# Mutating a minibinder against the methyltransferase RlmH

The target is 23S rRNA (pseudouridine(1915)-N(3))-methyltransferase RlmH from Candidatus Woesearchaeota.

Target sequence: MLLIFLMKINFVVVGKLKQEFVDCVLDYEKRLHKYCNFKIFHIKEKSNLNQEADLIVPKLKGFIVVLAQEGKQFSSASLAELIKGKDEMTFVIGSHLGLSYKIKAKANLLLSFSKMTLPHQIARLVLTEQVYRAFSILNNRKYHK

Starting binder sequence: GDEGVLDKRVIKAMFSYFVKKKDRRKFVKAVKDLFMELTGREDKEKQKALDRLAEEAEKIPPEELFEKAIKILFSR

Predicted structure:
């Protein structure tokens, strides 16, 4: 009953994880269900990024965050503040080919975890862990009300 | 709050990826950059230690590199 009122978090991810990342990513995705209405949409990688974008666009809901090297860098605390108070957010993670500019143009925020180019597999792992950490931070602060 | 310490499993996944690509220096630099940004900066001692580790990364065995990185990140 109370879970119906949880914030909605959508991940839109392009391509497949390599086996060495699967267990850790799935563990954090499972844990996210404790804090939010979590959904993940797997998009088939396309060599034509505009065709890929046509598959992504229908999944973009609420506040749109696109992972991009040129994006703004956030600390764990700042990411928690970004998530706080929103009804629905969608995080978009491209393949090693990146994302169409069409998708980046639809973002409310471009997000980066590192000035160095991170492989998309690692960026997905980091995003998943950091979103979970953000909810852990926010739950520690429930007492302050 | 949250200290911004990375999960060891994230660091291990990064290690496996960069060691497979035979780029141990890049592993240390990527972990340093990620750690400093996620914590909001300000641990100069860990920053210096990671810089020194990056300089010697190719001179030490991969297992030792991972353990040294973990020791630096999770000290204290």
């Amino acid at each position: 009953m109370l879970l119906i009122f949880l914030m909605k978090i959508n991940f839109v991810v392009v391509g497949k994880l390599k086996q060495e990342f699967v267990d850790c990513v799935l563990d954090y995705e499972k844990r996210l269900h404790k804090y939010c209405n979590f959904k993940i949409f797997h998009i088939k990688e396309k060599s034509n990024l505009n065709q890929e974008a046509d598959l992504i666009v229908p999944k973009l809901k609420g506040f749109i965050v696109v992972l991009a090297q040129e994006g703004k860098q956030f600390s764990s605390a700042s990411l928690a503040e970004l998530i706080k108070g929103k009804d629905e957010m969608t995080f978009v993670i491209g393949s090693h080919l990146g994302l169409s500019y069409k998708i980046k143009a639809k973002a409310n925020l471009l997000l980066s975890f590192s000035k160095m180019t991170l492989p998309h597999q690692i960026a997905r792992l980091v995003l998943t862990e950091q979103v979970y950490r953000a909810f852990s931070i926010l739950n520690n602060r429930k007492y302050h009300k | 709050g949250d200290e911004g310490v990375l999960d060891k499993r994230v660091i291990k996944a990064m290690f496996s990826y960069f060691v497979k690509k035979k780029d141990r220096r890049k592993f240390v630099k990527a972990v340093k950059d990620l750690f400093m940004e996620l914590t909001g900066r300000e641990d100069k001692e860990k920053q210096k230690a990671l810089d020194r580790l990056a300089e010697e990364a190719e001179k030490i065995p991969p297992e030792e590199l991972f353990e040294k990185a973990i020791k630096i990140l999770f000290s204290r």

All structures and binding outcomes here are computed predictions, not measurements.

## Leu38→Tyr

Once Leu38→Tyr is in the binder, predicted affinity is much lower. Leu38, in helix 2, rests against the target's Phe113 and Gln130 and forms a backbone-to-backbone hydrogen bond with its Ser76. Tyrosine keeps only the Gln130 contact, which suggests that its larger, rigid ring fits poorly. The starting design stays.

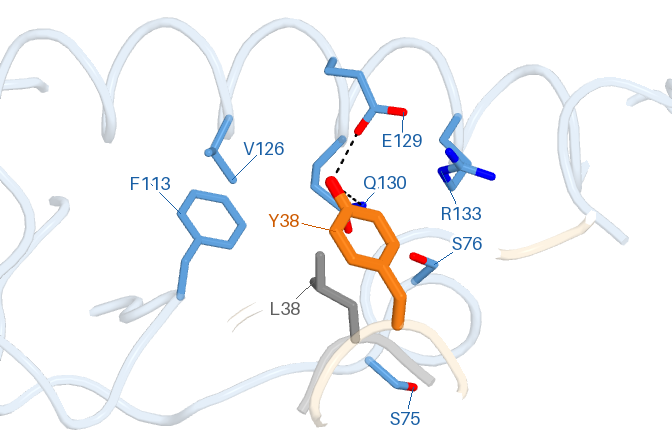
Leu38→Tyr, with the old side chain gray, the new one orange, and target residues including Ser76, Phe113 and Gln130 blue. Throughout, dashed lines are the polar contacts of just the one model drawn; a bond that most other predictions lack is treated as absent in the text.

## Tyr17→Ala

Under the Tyr17→Ala variant, interaction with the target is predicted to be disfavoured. The tyrosine, in helix 1, covers the target's Pro119 and Ile122, whereas alanine only grazes Pro119. The binder's Phe18 gains contact with that proline, but apparently cannot replace the lost ring. Tyr17 is kept.

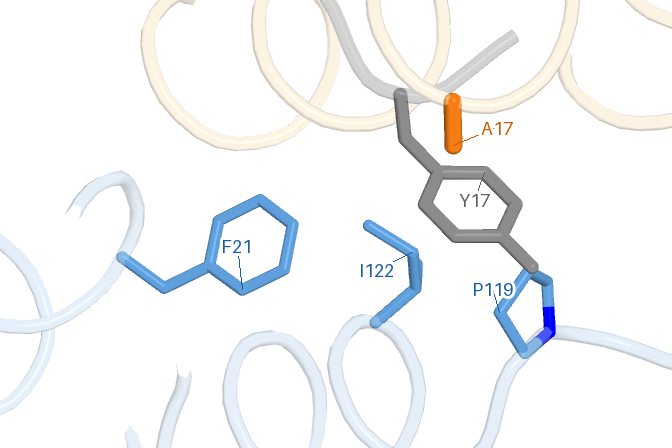
Tyr17→Ala beside the target's Phe21, Pro119 and Ile122.

## Leu38→Ser

Assuming the binder acquires Leu38→Ser, the complex is expected to be less stable. Serine adds hydrogen bonding to the target's Ser76 but loses its Phe113 and Gln130 as packing partners. Polar bonds seem a poor trade for that packing, even with the binder's Asp2 gaining a salt bridge to target Arg31. Leucine stays.

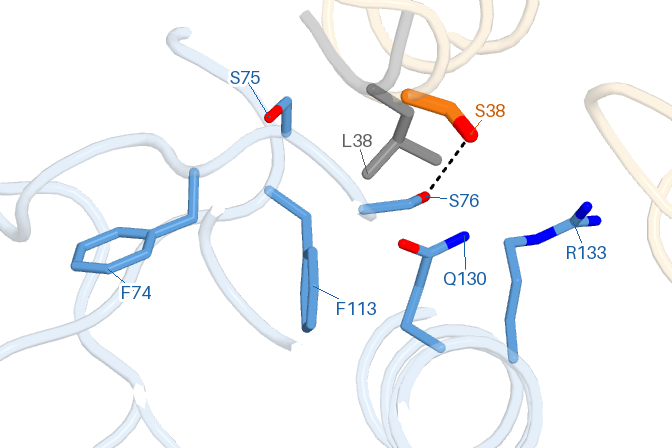
Leu38→Ser with the target's Ser76, Phe113 and Gln130.

## Lys29→Phe

With Lys29→Phe in the sequence, predicted affinity is about unchanged. Both side chains reach from helix 2 to the target's Met116. Lysine's hydrocarbon stem may already supply what a ring can offer here, and the mutation is not kept.

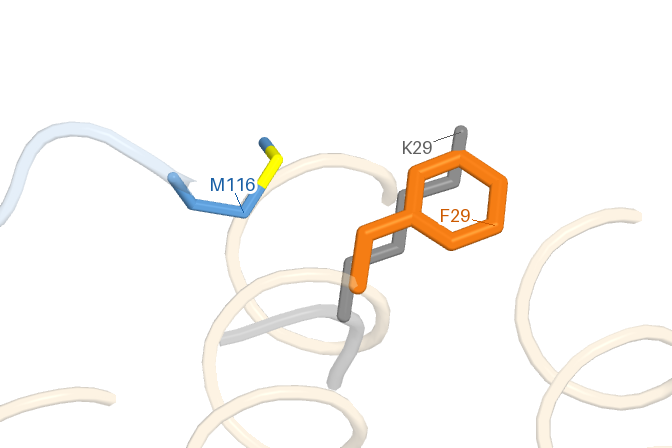
Lys29→Phe next to the target's Met116.

## Leu38→Gln

Under Leu38→Gln, the modelled interaction is disfavoured. Glutamine hydrogen-bonds to the target's Ser76 and Gln130 and still lies against the latter. Like tyrosine and serine, however, it loses target Phe113, pointing to that nonpolar contact as a likely reason leucine does better. The variant is dropped.

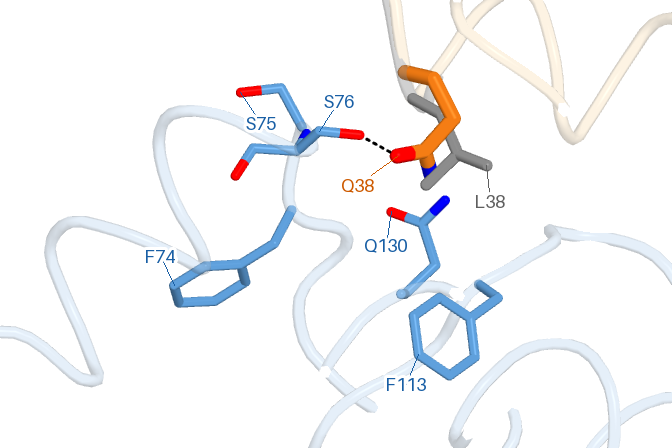
Leu38→Gln among the target's Ser76, Phe113 and Gln130.

## Glu37→Thr

If the binder acquires Glu37→Thr, the complex is predicted to be more stable. Glutamate, in helix 2, merely leans on the target's Gln73. Threonine keeps that contact, hydrogen-bonds to Gln73, and engages target Phe113 through both packing and a hydrogen bond to its backbone. A short side chain bearing a hydroxyl and a methyl seems to suit this partly polar patch. This becomes the best design so far.

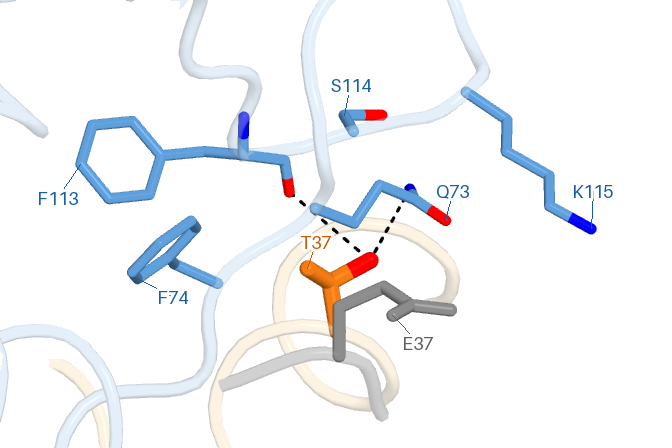
Glu37→Thr with the target's Gln73, Phe113 and Ser114.

## Arg9→Trp, Met14→Val and Thr37→Leu

Once Arg9→Trp, Met14→Val and Thr37→Leu are in the sequence, predicted affinity falls far below that of the best design so far. In helix 1, tryptophan gives up arginine's salt bridge to target Asp27 and hydrogen bond to target Tyr28, while valine preserves methionine's contact with target Ile122. Leu37 still meets target Phe113 but loses threonine's hydrogen bonds. Either polar loss could matter, and the blame cannot be divided. None is kept.

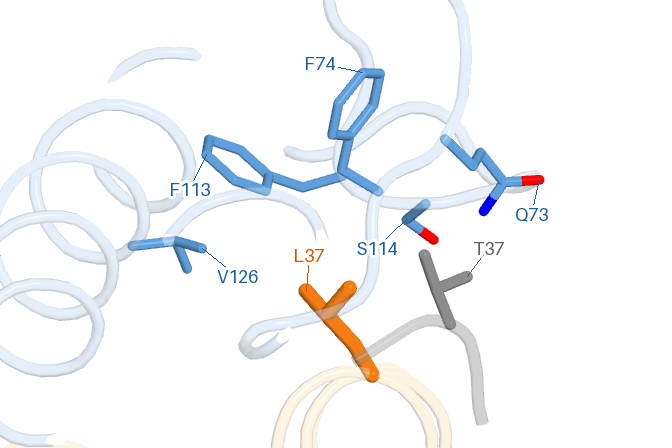
Thr37→Leu near the target's Gln73, Phe113 and Val126.

## Asp2→Lys

Under the Asp2→Lys variant, the predicted interaction is essentially unaffected. Neither residue makes a lasting target contact from this loop position, which probably explains why reversing the charge matters so little. Asp2 remains.

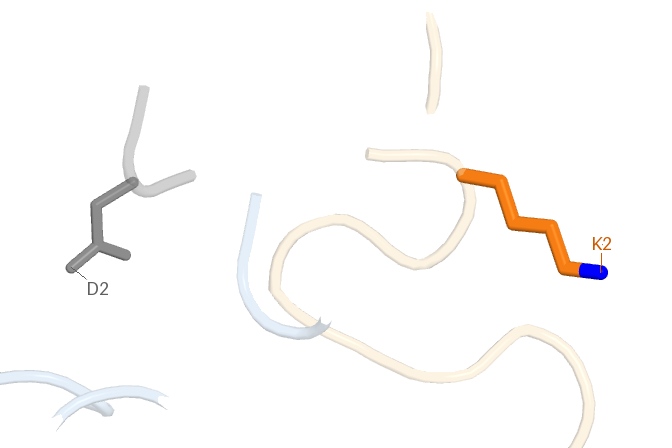
Asp2→Lys, with the old binder laid onto the new pose and no target residue close enough to draw.

## Val10→Tyr, Thr37→Gln and Arg41→Thr

Assuming the binder acquires Val10→Tyr, Thr37→Gln and Arg41→Thr, the modelled complex is far less stable. Tyr10, in helix 1, meets the target's Leu125 and Glu129, as valine does. Gln37 retains the target's Gln73 and Phe113 but bonds to the backbone of its Phe74, Ser112 and Ser114 instead of Phe113. Loop residue 41 has no steady contact either way. The binder's Asp7 loses target Glu129, yet the contacts do not clearly explain so large a drop. All three are discarded.

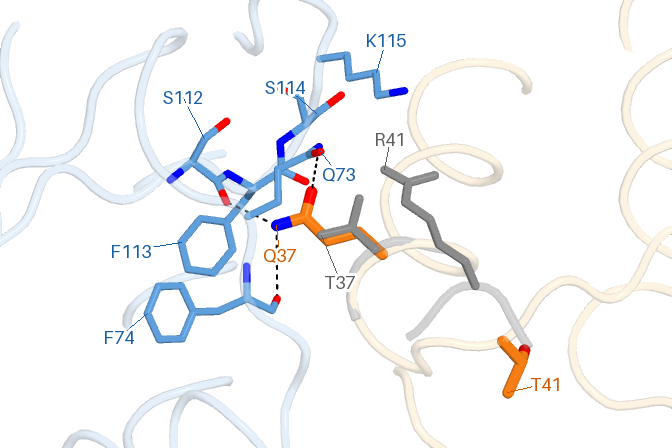
Thr37→Gln and Arg41→Thr with the target's Gln73, Phe74, Ser112, Phe113 and Ser114.

## Glu3→Gln, Asp33→Leu and Leu38→Tyr

With Glu3→Gln, Asp33→Leu and Leu38→Tyr in place, computed affinity is much lower. Loop residue 3 only skims the target in either form. In helix 2, Leu33 still touches target Met116 but loses aspartate's hydrogen bonds to the target's Ser114 and the backbone of Lys115 and Met116. Tyr38 leaves leucine's partners for the target's Val126 and Glu129, and the binder shifts position. Leu38→Tyr is already costly alone, so the price of losing Asp33 is uncertain. The variant is set aside.

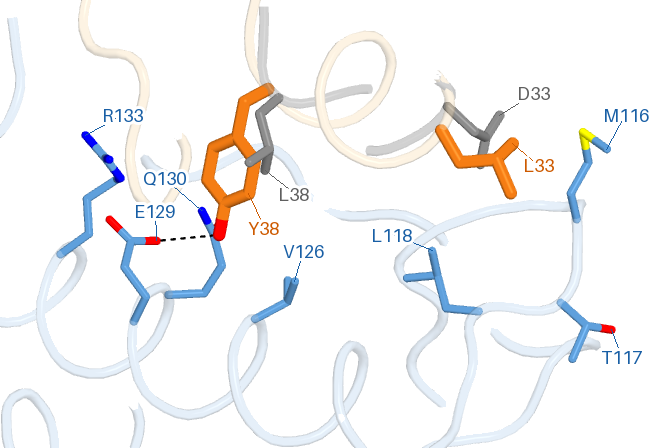
Leu38→Tyr and Asp33→Leu near the target's Met116, Val126 and Glu129, with the old binder laid onto the new pose.

## Ala30→Thr

Under Ala30→Thr, interaction with the target is predicted to be favoured. Alanine, in helix 2, sits against target Met116, while threonine lightly brushes the target's Ser114, Met116 and Leu118. The binder's Lys20 loses its salt bridge to target Glu20, and its Lys29 loses Met116. These contacts do not explain the gain, but Thr30 joins Thr37 in the best design so far.

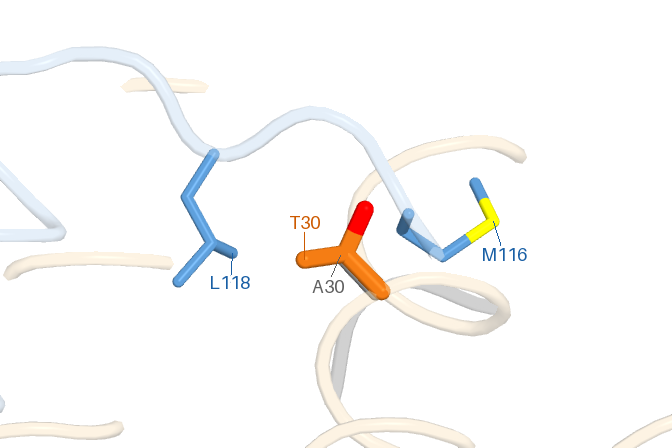
Ala30→Thr beside the target's Met116 and Leu118.

## Thr37→Leu

If the binder acquires Thr37→Leu alone, the complex is expected to be less stable. Leucine nestles against the target's Gln73, Phe74 and Phe113 but loses the hydrogen bond to Gln73. The binder's Asp33 also loses its bonds to the target's Ser114 and Lys115 backbone. Threonine may therefore support the neighbouring polar network, and it is retained.

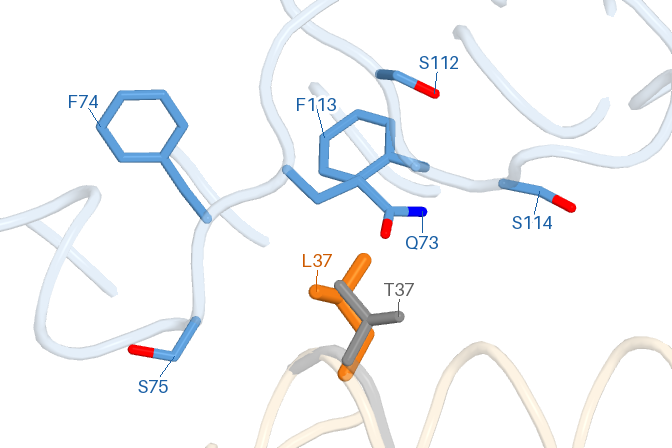
Thr37→Leu with the target's Gln73, Phe74, Phe113 and Ser114.

## Glu42→Pro

Once Glu42→Pro is in the sequence, predicted affinity is about the same. Proline restricts the backbone, but this loop position has no stable target contact before or after. The mutation is not carried forward.

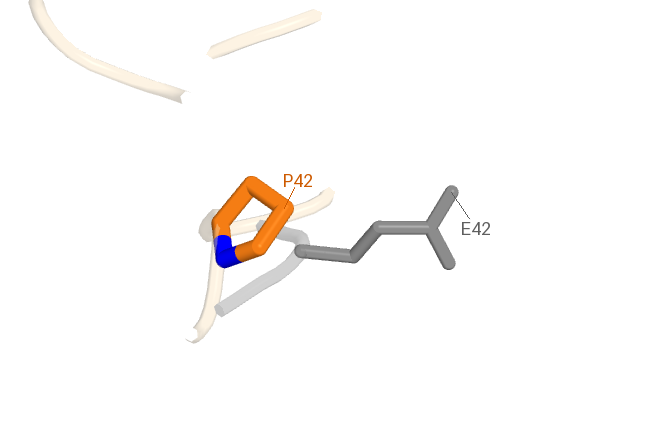
Glu42→Pro, with no target residue near enough to draw.

## Lys68→Arg

Under the Lys68→Arg variant, the modelled interaction is largely unaffected. The swap preserves a positive charge in helix 4, where neither side chain steadily engages the target. Lys68 stays.

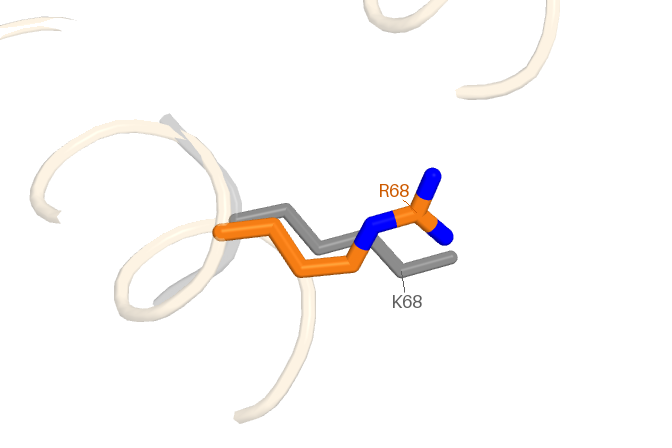
Lys68→Arg, with no target residue in drawing range.

## Asp2→Gly

Assuming the binder acquires Asp2→Gly, the complex is predicted to be about as stable as before. In the best design so far, Asp2 just grazes target Lys145, and glycine does likewise. As with lysine here, the side chain appears to matter little, and Asp2 is kept.

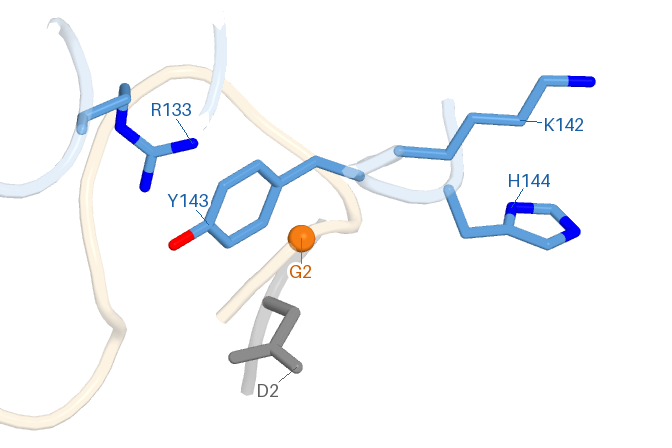
Asp2→Gly near the target's Arg133, Lys142, Tyr143 and His144.

## Leu38→Tyr alongside Thr30 and Thr37

Once Leu38→Tyr is added to the best design so far, predicted affinity is much lower. This time the backbone bond to target Ser76 survives, and tyrosine touches the target's Val126 and Gln130. Target Phe113 is lost again, and the binder's Val5 and Asp7 lose backbone hydrogen bonds. Poor side-chain fit thus seems a better explanation than the Ser76 bond. Leucine remains.

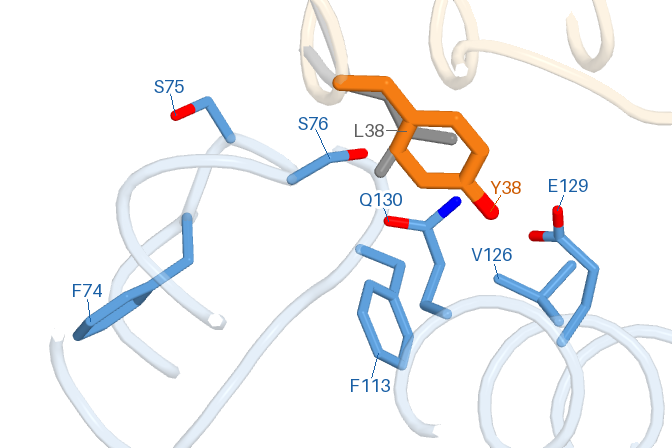
Leu38→Tyr among the target's Ser76, Phe113, Val126 and Gln130.

## Gly4→Met, Ala13→Val and Met14→Ile

Under Gly4→Met, Ala13→Val and Met14→Ile together, the predicted interaction is favoured. Loop residue 4 keeps its backbone hydrogen bond to target Arg133, and residue 14 stays against target Ile122. In helix 1, Ala13 reaches only the target's Phe21, whereas valine also meets its Cys24 and Leu125. The binder's Val10 gains packing with target Tyr28 as Asp7 loses it. Fuller nonpolar packing is a plausible cause, though no single mutation can be credited. All three are kept.

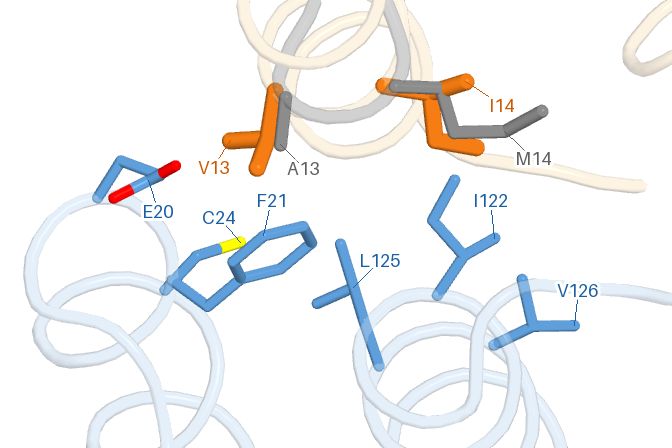
Ala13→Val and Met14→Ile with the target's Phe21, Cys24, Ile122 and Leu125.

## The resulting design

The best design overall carries Gly4→Met, Ala13→Val, Met14→Ile, Ala30→Thr and Glu37→Thr. Its interface is modelled confidently, and it is predicted to bind far better than the starting design.

Final binder sequence: GDEMVLDKRVIKVIFSYFVKKKDRRKFVKTVKDLFMTLTGREDKEKQKALDRLAEEAEKIPPEELFEKAIKILFSR

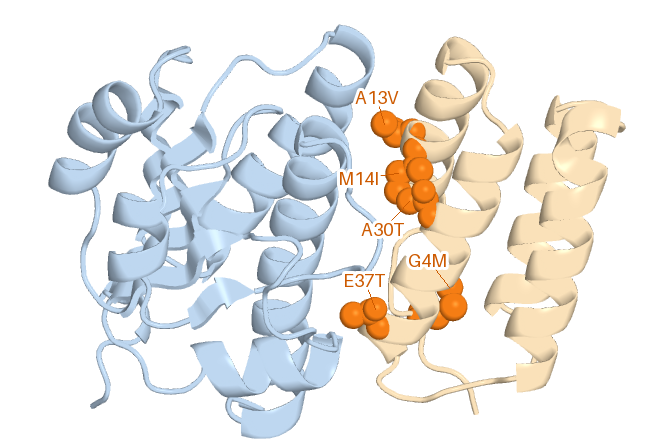
The whole final complex, with the target pale blue, the binder pale orange and side chains that differ from the start as orange spheres.

## What this target wants from a binder

On helix 1, the predictions favour a nonpolar face. Branched side chains at binder positions 10, 13 and 14 and an aromatic ring at 17 cover the target's Phe21, Pro119, Ile122 and Leu125. Beside them, the binder's Arg9 pairs with target Asp27, though its contribution is never isolated.

On helix 2, they favour leucine at 38 against target Phe113, threonine at 37 for combined packing and hydrogen bonding, and threonine over alanine at 30 for unclear reasons. The binder's Asp33 bonds to the target's Ser114 and Lys115 and is probably worth preserving.

The predictions argue against bulky aromatic or polar replacements at 38, leucine at 37, and trimming 17 to alanine. The mutations tried at 2, 29, 42 and 68 make little predicted difference. Added hydrogen bonds appear to help where packing is preserved, but not where they replace it.